# Recognition of the sulfur carrier protein ThiS by an antibody Fv

The surface covered by this antibody lay across the strands of the bacterial sulfur carrier protein ThiS and ran into its glycine-rich C-terminal tail. It was largely hydrophobic, with charged side chains alongside. No binding was measured: every structure and effect described here is a prediction.

ThiS sequence: MKVRINGREEIIDEEMTILSLLNSKGINPSMVVVEYNYEIPDKEKWDSILINGGDNIEIIKFIGGG

Starting Fv: VH: QVQLVQSGAEVKKPGASVKLSCKASGYQPRFYEFHWVRQAPGQSLEWLGWIFVFLDVTQYSQKFQDRVTITRDTSARTSYMELSSLRSGDTAVYFCARKGFDSPRSYDEYWGKGTLVTVSS VL: DIQMTQSPDSLAVSLGERATINCKSSQSLYDDFLEENYLAWYQQKPGQPPKVLIYWGSTRASGVPDRFSASGSGTDFTLTISSLQAADVAVYYCHQSFEVPLTFGQGTKVEIK

The two are predicted to dock like this:
Amino acid sequence: MKVRINGREEIIDEEMTILSLLNSKGINPSMVVVEYNYEIPDKEKWDSILINGGDNIEIIKFIGGG
Amino acid sequence: QVQLVQSGAEVKKPGASVKLSCKASGYQPRFYEFHWVRQAPGQSLEWLGWIFVFLDVTQYSQKFQDRVTITRDTSARTSYMELSSLRSGDTAVYFCARKGFDSPRSYDEYWGKGTLVTVSS
Amino acid sequence: DIQMTQSPDSLAVSLGERATINCKSSQSLYDDFLEENYLAWYQQKPGQPPKVLIYWGSTRASGVPDRFSASGSGTDFTLTISSLQAADVAVYYCHQSFEVPLTFGQGTKVEIK
Repeated sequence: MKVRINGREEIIDEEMTILSLLNSKGINPSMVVVEYNYEIPDKEKWDSILINGGDNIEIIKFIGGG
Repeated sequence: QVQLVQSGAEVKKPGASVKLSCKASGYQPRFYEFHWVRQAPGQSLEWLGWIFVFLDVTQYSQKFQDRVTITRDTSARTSYMELSSLRSGDTAVYFCARKGFDSPRSYDEYWGKGTLVTVSS
Repeated sequence: DIQMTQSPDSLAVSLGERATINCKSSQSLYDDFLEENYLAWYQQKPGQPPKVLIYWGSTRASGVPDRFSASGSGTDFTLTISSLQAADVAVYYCHQSFEVPLTFGQGTKVEIK
């Protein structure tokens, strides 16, 4: 399915959650803020939010951590 | 116009504590961090720690972990840094810096003018 | 801790000439996700706070003249002032924000010859 991540269109697998997307990119979930469709969901919801085609996702990594 | 205004100079005795403030005015990005950095006379810059204001997440330099506390007051756009158990080696100018972003590729950075802390007996 | 080592410690350059400052980190500063180096360059004049010149290894900060440029990746980085001006007399620091504790180089003092 086609989604927008950090301003770029990408094709990702079906049935991905926010958490599984982060894991697929090798991103440490404790080091980022995720804005999902212009809202910031609590981290505890990241594995229950299924991504849909056309979604807008912004992943912002903290400065100061690797 | 963005400004970071830091609290005034402090003179302290060994063993005391100091709490410094840093208030940001002007444009405020969606996400921002306060960093605290000190500079002893004639020396390089030394990072103490930071706070990510949106989530109230802090990290400290291990050297200062047991003596430094960084907090924020979001409604006042202010960060505080408290350093305890002061010793003469803590004499320095203490800077705050705000690093901010509205998106992953945006970035701004502003520094306060610094606060001199003098520790002497 | 990531050690940041600058060379030279001081540098005297004639007005209008090129100044080159090197910085070496004890480990790579490259972030695979952002595809950027977590390396910044700062200018500090006496009695003033540091001012960021370059961030993410080579991106010039807003309002910084284009005579300032930077290059390098991983562990080896260079700041260049293509035509030194009187206003460029300062101490320059490299700085890593790849891992805690964030660290600075020892500084390079740039003077007019």

Antibody residues are marked HC (heavy chain) or LC (light chain) and numbered sequentially along each chain, not by an antibody numbering scheme. Unmarked residues belong to ThiS.

In the starting model, HC Phe31, Trp50, Phe52, Phe54, Leu55 and Phe101 together covered Val33, Ile40, Ile60, Phe62 and Ile63. HC Pro104 rested against Asn6, Glu58 and Ile60, and LC Phe33 against Lys25, Ile27 and Ile59. Salt bridges joined HC Arg30 to Glu35 and LC Asp31 to Lys61. Each candidate was compared with its parent, the best design up to that point.

## 1. HC S103R

With HC S103R, predicted binding stayed put. The serine in CDR-H3 had made no lasting contact, and the longer arginine only grazed Glu58, forming no salt bridge despite their opposite charges. HC Trp50 gained contact with Gly64, but the starting design remained the parent.

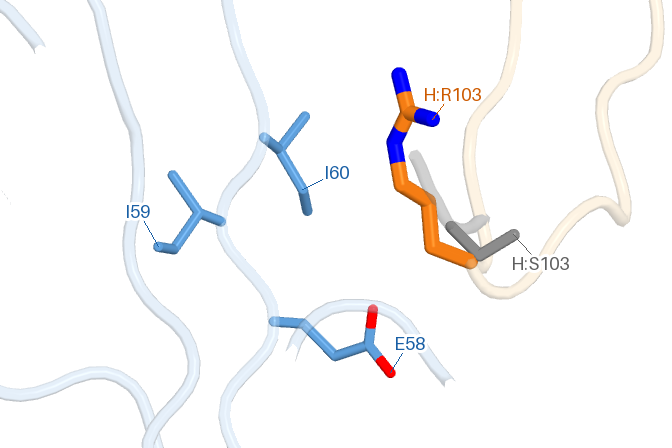
HC S103R near Glu58, Ile59 and Ile60, with the old side chain gray, the new one orange and target residues blue. In every panel, a dashed line is a polar contact in that particular model; some don't hold up in repeat predictions, and the text doesn't count them.

## 2. HC R30G/LC L102P

HC R30G/LC L102P weakened predicted binding and was discarded. No reliable complex could be modelled. Glycine removed the CDR-H1 charge that had paired with Glu35, while proline may have distorted CDR-L3, where the leucine had not engaged ThiS. Either mutation could have been responsible.

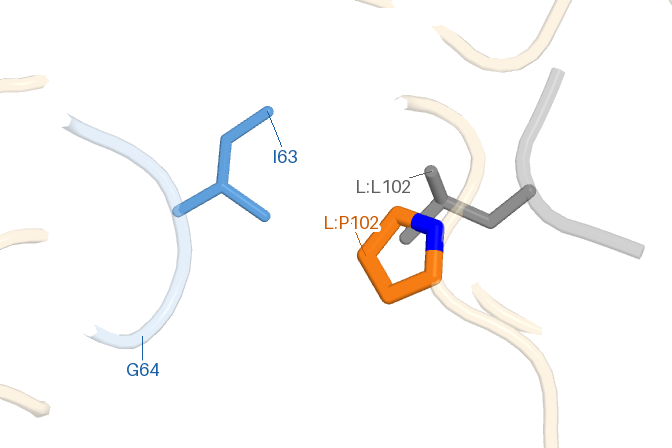
LC L102P with Ile63 and Gly64.

## 3. LC D32S

Against ThiS, the LC D32S candidate was predicted to perform on par with the parent and was not kept. Neither aspartate nor serine held a contact from this CDR-L1 position. The charge appeared dispensable, although it sat next to the salt-bridging LC Asp31.

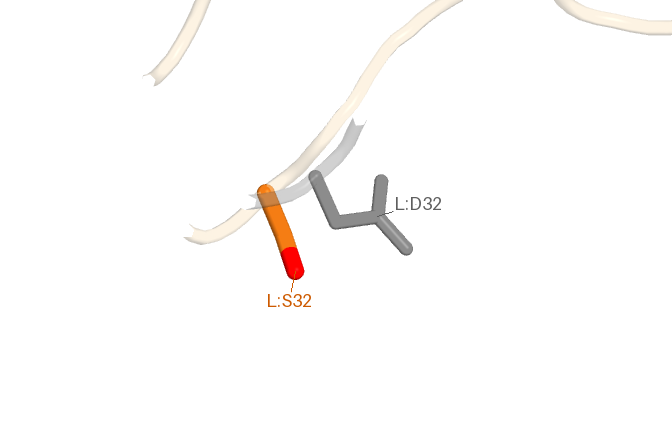
LC D32S, with no target residue near enough to be drawn.

## 4. HC F31D/LC S97N

HC F31D/LC S97N gave a worse predicted binder, with no trustworthy placement on ThiS, and was dropped. HC Phe31 in CDR-H1 had covered Val33, Ile40 and Ile60, whereas LC Ser97 in CDR-L3 had only brushed Ile63, Gly64 and Gly65. Putting a carboxylate against aliphatic side chains was a plausible cause, but the mutations were not separated.

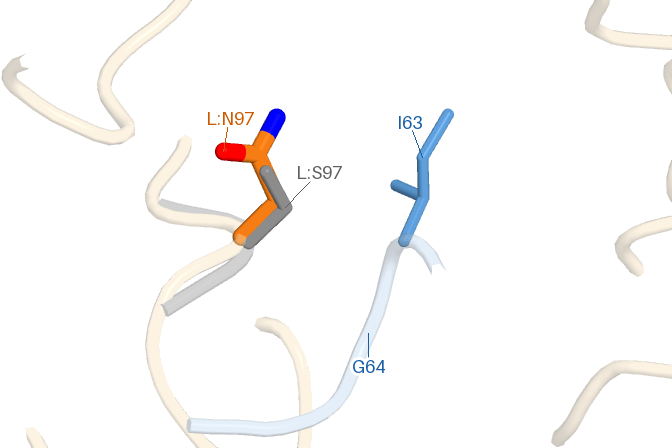
LC S97N near Ile63 and Gly64, with the candidate superposed on the parent's pose.

## 5. HC Y107F

After HC Y107F, computed affinity was level with that of the parent, which stayed in place. Neither ring made a persistent contact from this CDR-H3 site, so deleting the hydroxyl presumably cost the interface nothing.

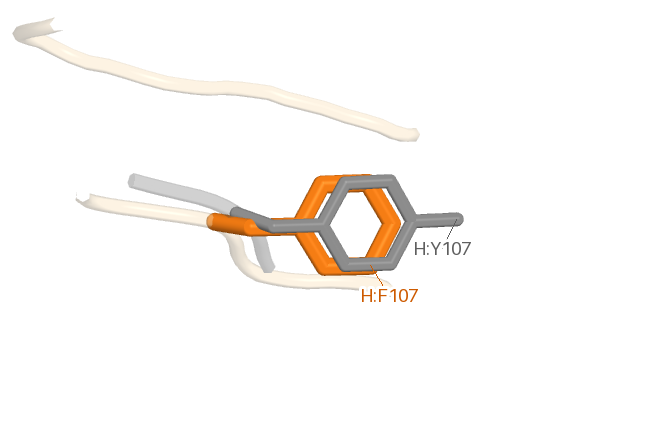
HC Y107F, with the parent superposed on the new pose and no target residue in range.

## 6. LC F33D/LC F98Y

Consider LC F33D/LC F98Y, which tended to leave predicted binding alone and was not adopted. LC Asp33 traded the phenylalanine's contacts with Lys25, Ile27 and Ile59 for a salt bridge to Lys61. In CDR-L3, LC Tyr98 lay against Gly64 and Gly65, where the phenylalanine had found no steady partner. HC Arg105 also paired with Glu58, and LC Tyr38 hydrogen-bonded to the Lys61 backbone. These gains may simply have offset the lost hydrophobic contact.

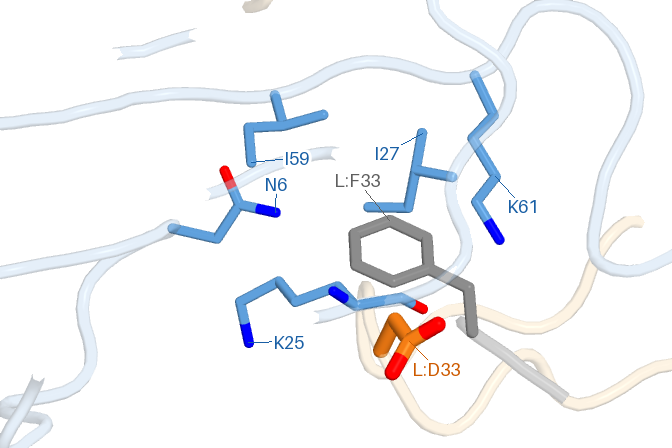
LC F33D with Asn6, Lys25, Ile27, Ile59 and Lys61.

## 7. HC E33D/LC Y38D

With HC E33D/LC Y38D, predicted binding went down, and the candidate was set aside. Its position on ThiS was uncertain. HC Glu33 in CDR-H1 had lightly touched Phe62, as LC Tyr38 in CDR-L1 had Lys61. Such slight contacts did not explain the loss, though short, charged side chains may have been costly to bury there.

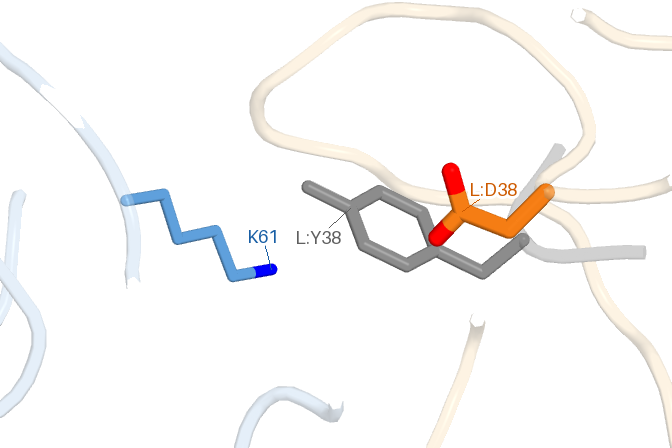
LC Y38D beside Lys61.

## 8. HC Q59N

HC Q59N had no appreciable effect on predicted binding and was not retained. The glutamine in CDR-H2 had been free of stable contacts, and the shorter amide merely skimmed Met31, suggesting a peripheral site.

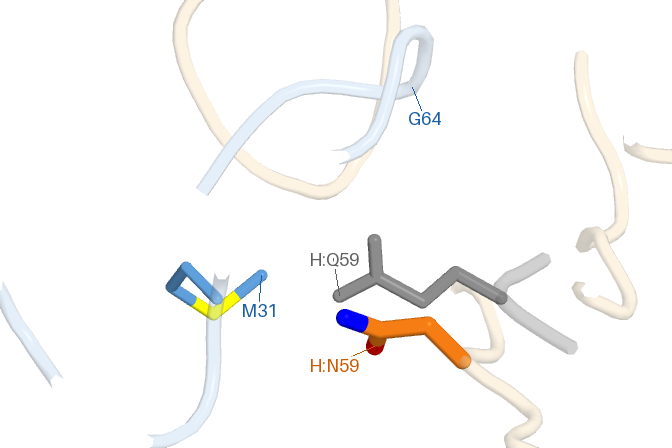
HC Q59N with Met31 and Gly64.

## 9. HC E33M

The HC E33M candidate performed about as well as the parent in the prediction and did not replace it. Methionine settled against Phe62 and Ile63, a closer hydrophobic fit than glutamate had offered, but the Fv moved on the target. HC Leu55 reached Ile40, LC Phe33 reached Asn6 and LC Ser97 closed on Ile63, while HC Phe31 lost Val33. Contact seemed to be redistributed with little net benefit.

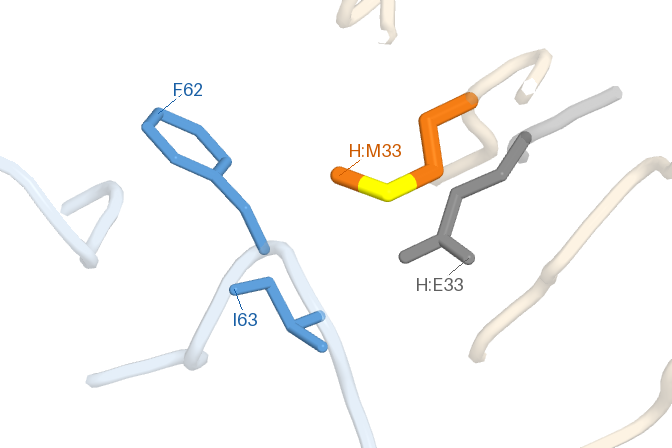
HC E33M with Phe62 and Ile63.

## 10. HC E33V

HC E33V brought no real change in predicted binding, and the parent stood. Valine made firmer contact with Phe62 than glutamate had. HC Lys99 hydrogen-bonded to the Gly66 backbone, HC Tyr107 met Gly65 and LC Ala40 met Gly66. The contacts did not reveal why these additions brought no advantage.

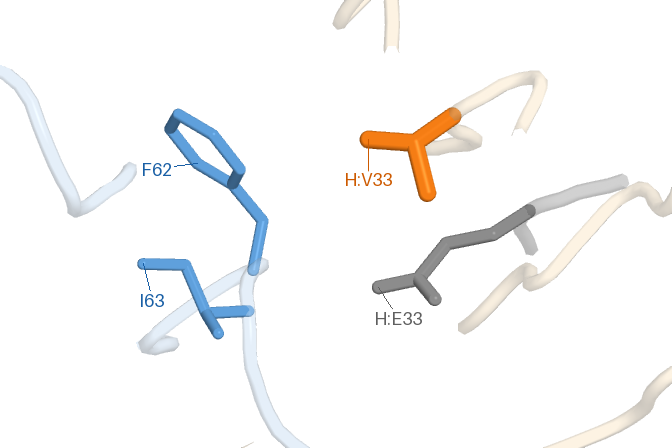
HC E33V with Phe62 and Ile63.

## 11. HC F31P

After HC F31P, the model indicated a loss of affinity, and the mutation was rejected. No dependable binding orientation emerged. Proline lacks the reach of the ring that had spanned Val33, Ile40 and Ile60, and it also constrains the backbone. Together with candidate 4, this suggested that the patch needed a large hydrophobic partner.

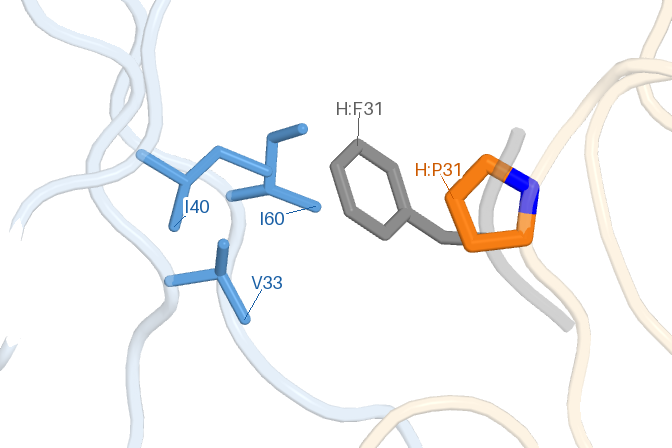
HC F31P near Val33, Ile40 and Ile60, with the candidate superposed on the parent's pose.

## 12. HC E33F

HC E33F tended to leave computed binding where it was and was not carried forward. The new ring lay against Phe62, which glutamate had only grazed, and HC Leu55 gained Ile40. However, HC Phe31 lost Val33 and HC Pro104 lost Ile60. The position thus tolerated hydrophobic residues of several sizes without rewarding them.

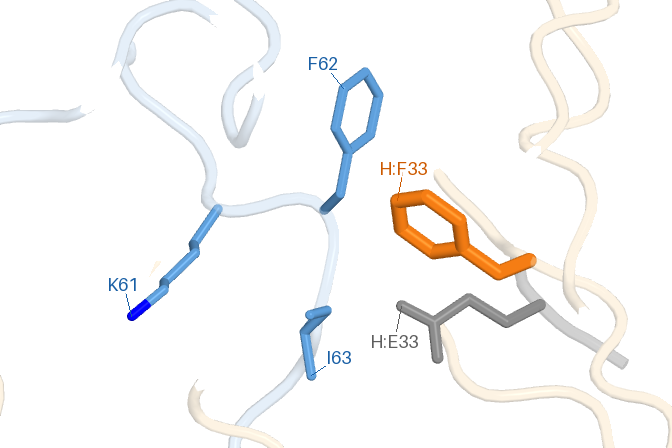
HC E33F with Lys61, Phe62 and Ile63.

## 13. HC Q59S

With HC Q59S, predicted binding held steady, and the parent was unchanged. Serine, like glutamine, formed no lasting contact. As with asparagine, shortening this polar side chain appeared to matter little.

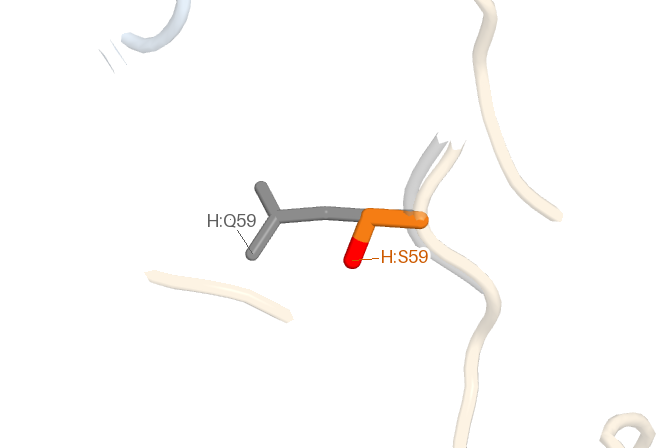
HC Q59S, with the parent superposed on the new pose and no target residue close by.

## 14. HC F52G

HC F52G improved predicted binding, and this candidate became the parent. The phenylalanine in CDR-H2 had lain against Val33 and Phe62, whereas glycine had no steady contact, and HC Trp50 also lost Phe62. In exchange, HC Leu55 gained Met31 and LC Tyr38 hydrogen-bonded to the Lys61 backbone. Removing the ring may have relieved crowding or let the loop settle differently, so a residue in contact was not necessarily a helpful one.

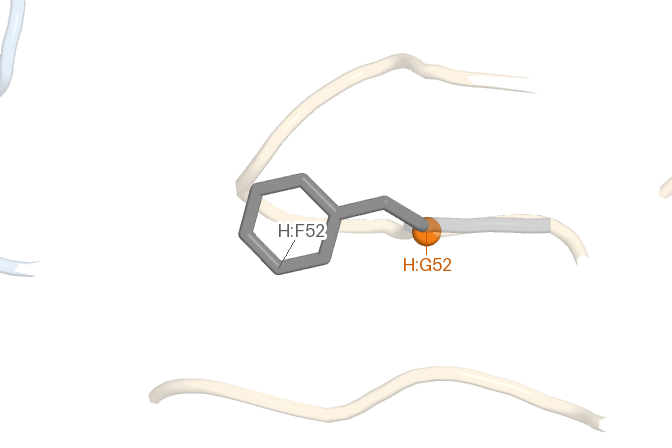
HC F52G, with the parent superposed on the new pose and no target residue within drawing distance.

## 15. HC L55N/LC E99Y

The HC L55N/LC E99Y candidate was predicted to match the new parent and was not kept. In CDR-H2, asparagine exchanged the leucine's contacts with Met31, Val32 and Phe62 for a hydrogen bond to the Ser30 backbone. In CDR-L3, tyrosine brushed Gly65 and Gly66 where glutamate had brushed Ile63, and LC Phe98 gained a main-chain hydrogen bond with Gly66. Polar gains may have balanced the nonpolar losses.

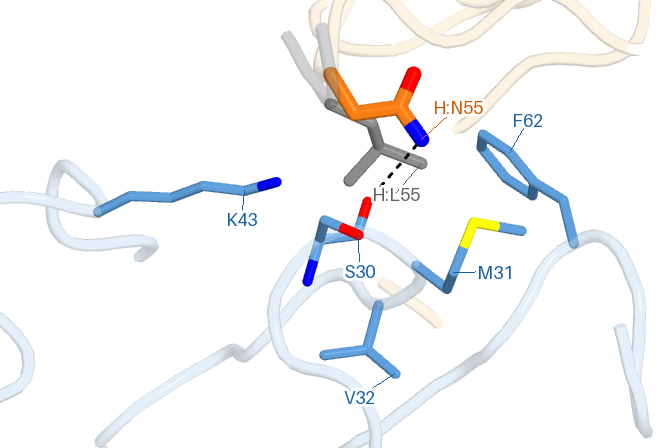
HC L55N with Ser30, Met31, Val32, Lys43 and Phe62.

## 16. HC P104A

HC P104A produced essentially no change in modelled binding and was not adopted. The CDR-H3 proline had rested on Glu35, Glu58 and Ile60. Alanine kept Glu58 and hydrogen-bonded to Glu35 through its backbone. Unlike proline, it has an amide hydrogen to donate, which perhaps compensated for the lost ring.

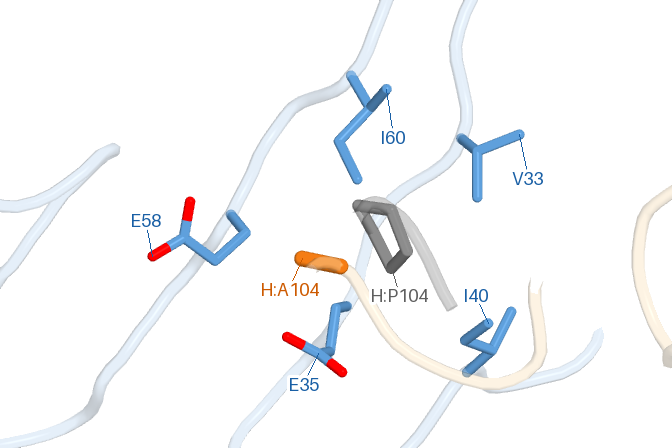
HC P104A with Val33, Glu35, Ile40, Glu58 and Ile60.

## 17. LC Y38W

After LC Y38W, predicted affinity showed a large gain, and the candidate became the parent. Tyrosine had hydrogen-bonded to the Lys61 backbone and lain along Phe62, Ile63 and Gly64. Tryptophan gave up that bond but covered the whole stretch from Lys61 to Gly64, and HC Trp50 regained Phe62. The broad indole probably suited this segment by shielding more of its surface from water.

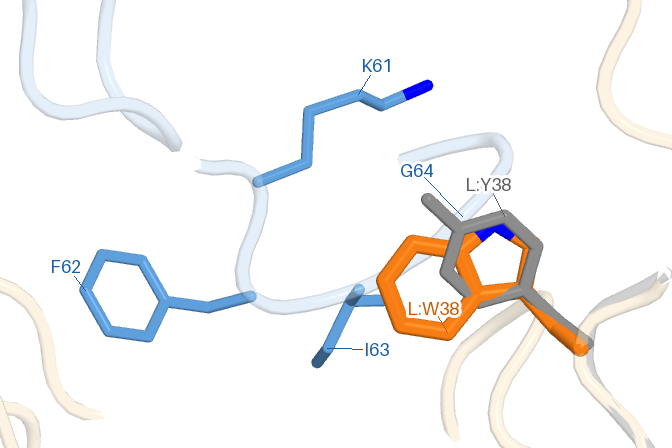
LC Y38W with Lys61, Phe62, Ile63 and Gly64, the parent being superposed on the new pose.

## 18. HC E33I/LC S97H

Consider HC E33I/LC S97H, which improved predicted binding and was retained. HC Ile33 sat against Phe62, as glutamate by now had, but without a charge. LC His97 preserved the serine's main-chain hydrogen bond with Gly64 and added a bond to the Phe62 backbone. Hydrophobic replacements at HC 33 had been neutral in the starting design, hinting at a role for the histidine, but neither mutation was tested alone.

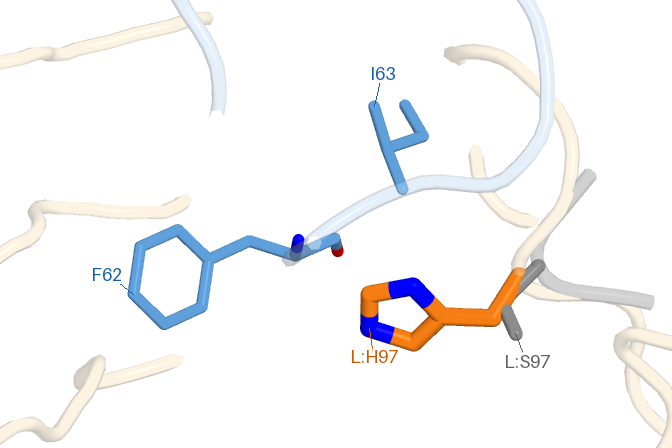
LC S97H with Phe62 and Ile63.

## What ThiS asks of a binder

The best design combined HC E33I/F52G with LC Y38W/S97H. It was predicted to bind far better than the starting Fv, with a confidently modelled interface.

Final Fv: VH: QVQLVQSGAEVKKPGASVKLSCKASGYQPRFYIFHWVRQAPGQSLEWLGWIGVFLDVTQYSQKFQDRVTITRDTSARTSYMELSSLRSGDTAVYFCARKGFDSPRSYDEYWGKGTLVTVSS VL: DIQMTQSPDSLAVSLGERATINCKSSQSLYDDFLEENWLAWYQQKPGQPPKVLIYWGSTRASGVPDRFSASGSGTDFTLTISSLQAADVAVYYCHQHFEVPLTFGQGTKVEIK

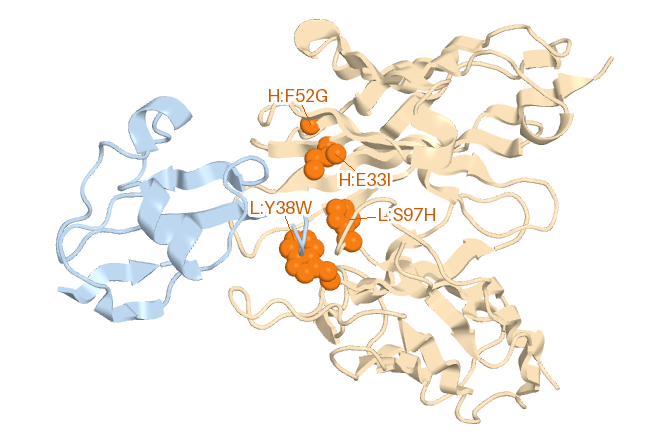
The final complex, with ThiS pale blue, the Fv pale orange and the side chains that differ from the start as orange spheres.

The predictions favor a broad aromatic side chain at LC 38, ideally tryptophan, along Lys61 to Gly64, and a large hydrophobic one at HC 31 over Val33, Ile40, Ile60 and Phe62. HC Ile33, Trp50, Leu55 and Phe101 completed the nonpolar surroundings of Phe62, while at HC 52 glycine was preferred to a bulky ring.

The tail offered mainly backbone, which LC His97 and Phe98 engaged through hydrogen bonds. The final model also placed complementary charges around the hydrophobic centre, pairing HC Arg30 with Glu35, LC Asp31 with Lys61 and LC Glu35 with Arg8, although none of these bridges was tested in isolation.

The predictions argue against proline at HC 31. Less certainly, because the mutations came in pairs, they disfavor aspartate at HC 31 or LC 38, glycine at HC 30 and proline at LC 102. Conservative changes at sites with little contact, such as HC 59, HC 107 and LC 32, are expected to offer little.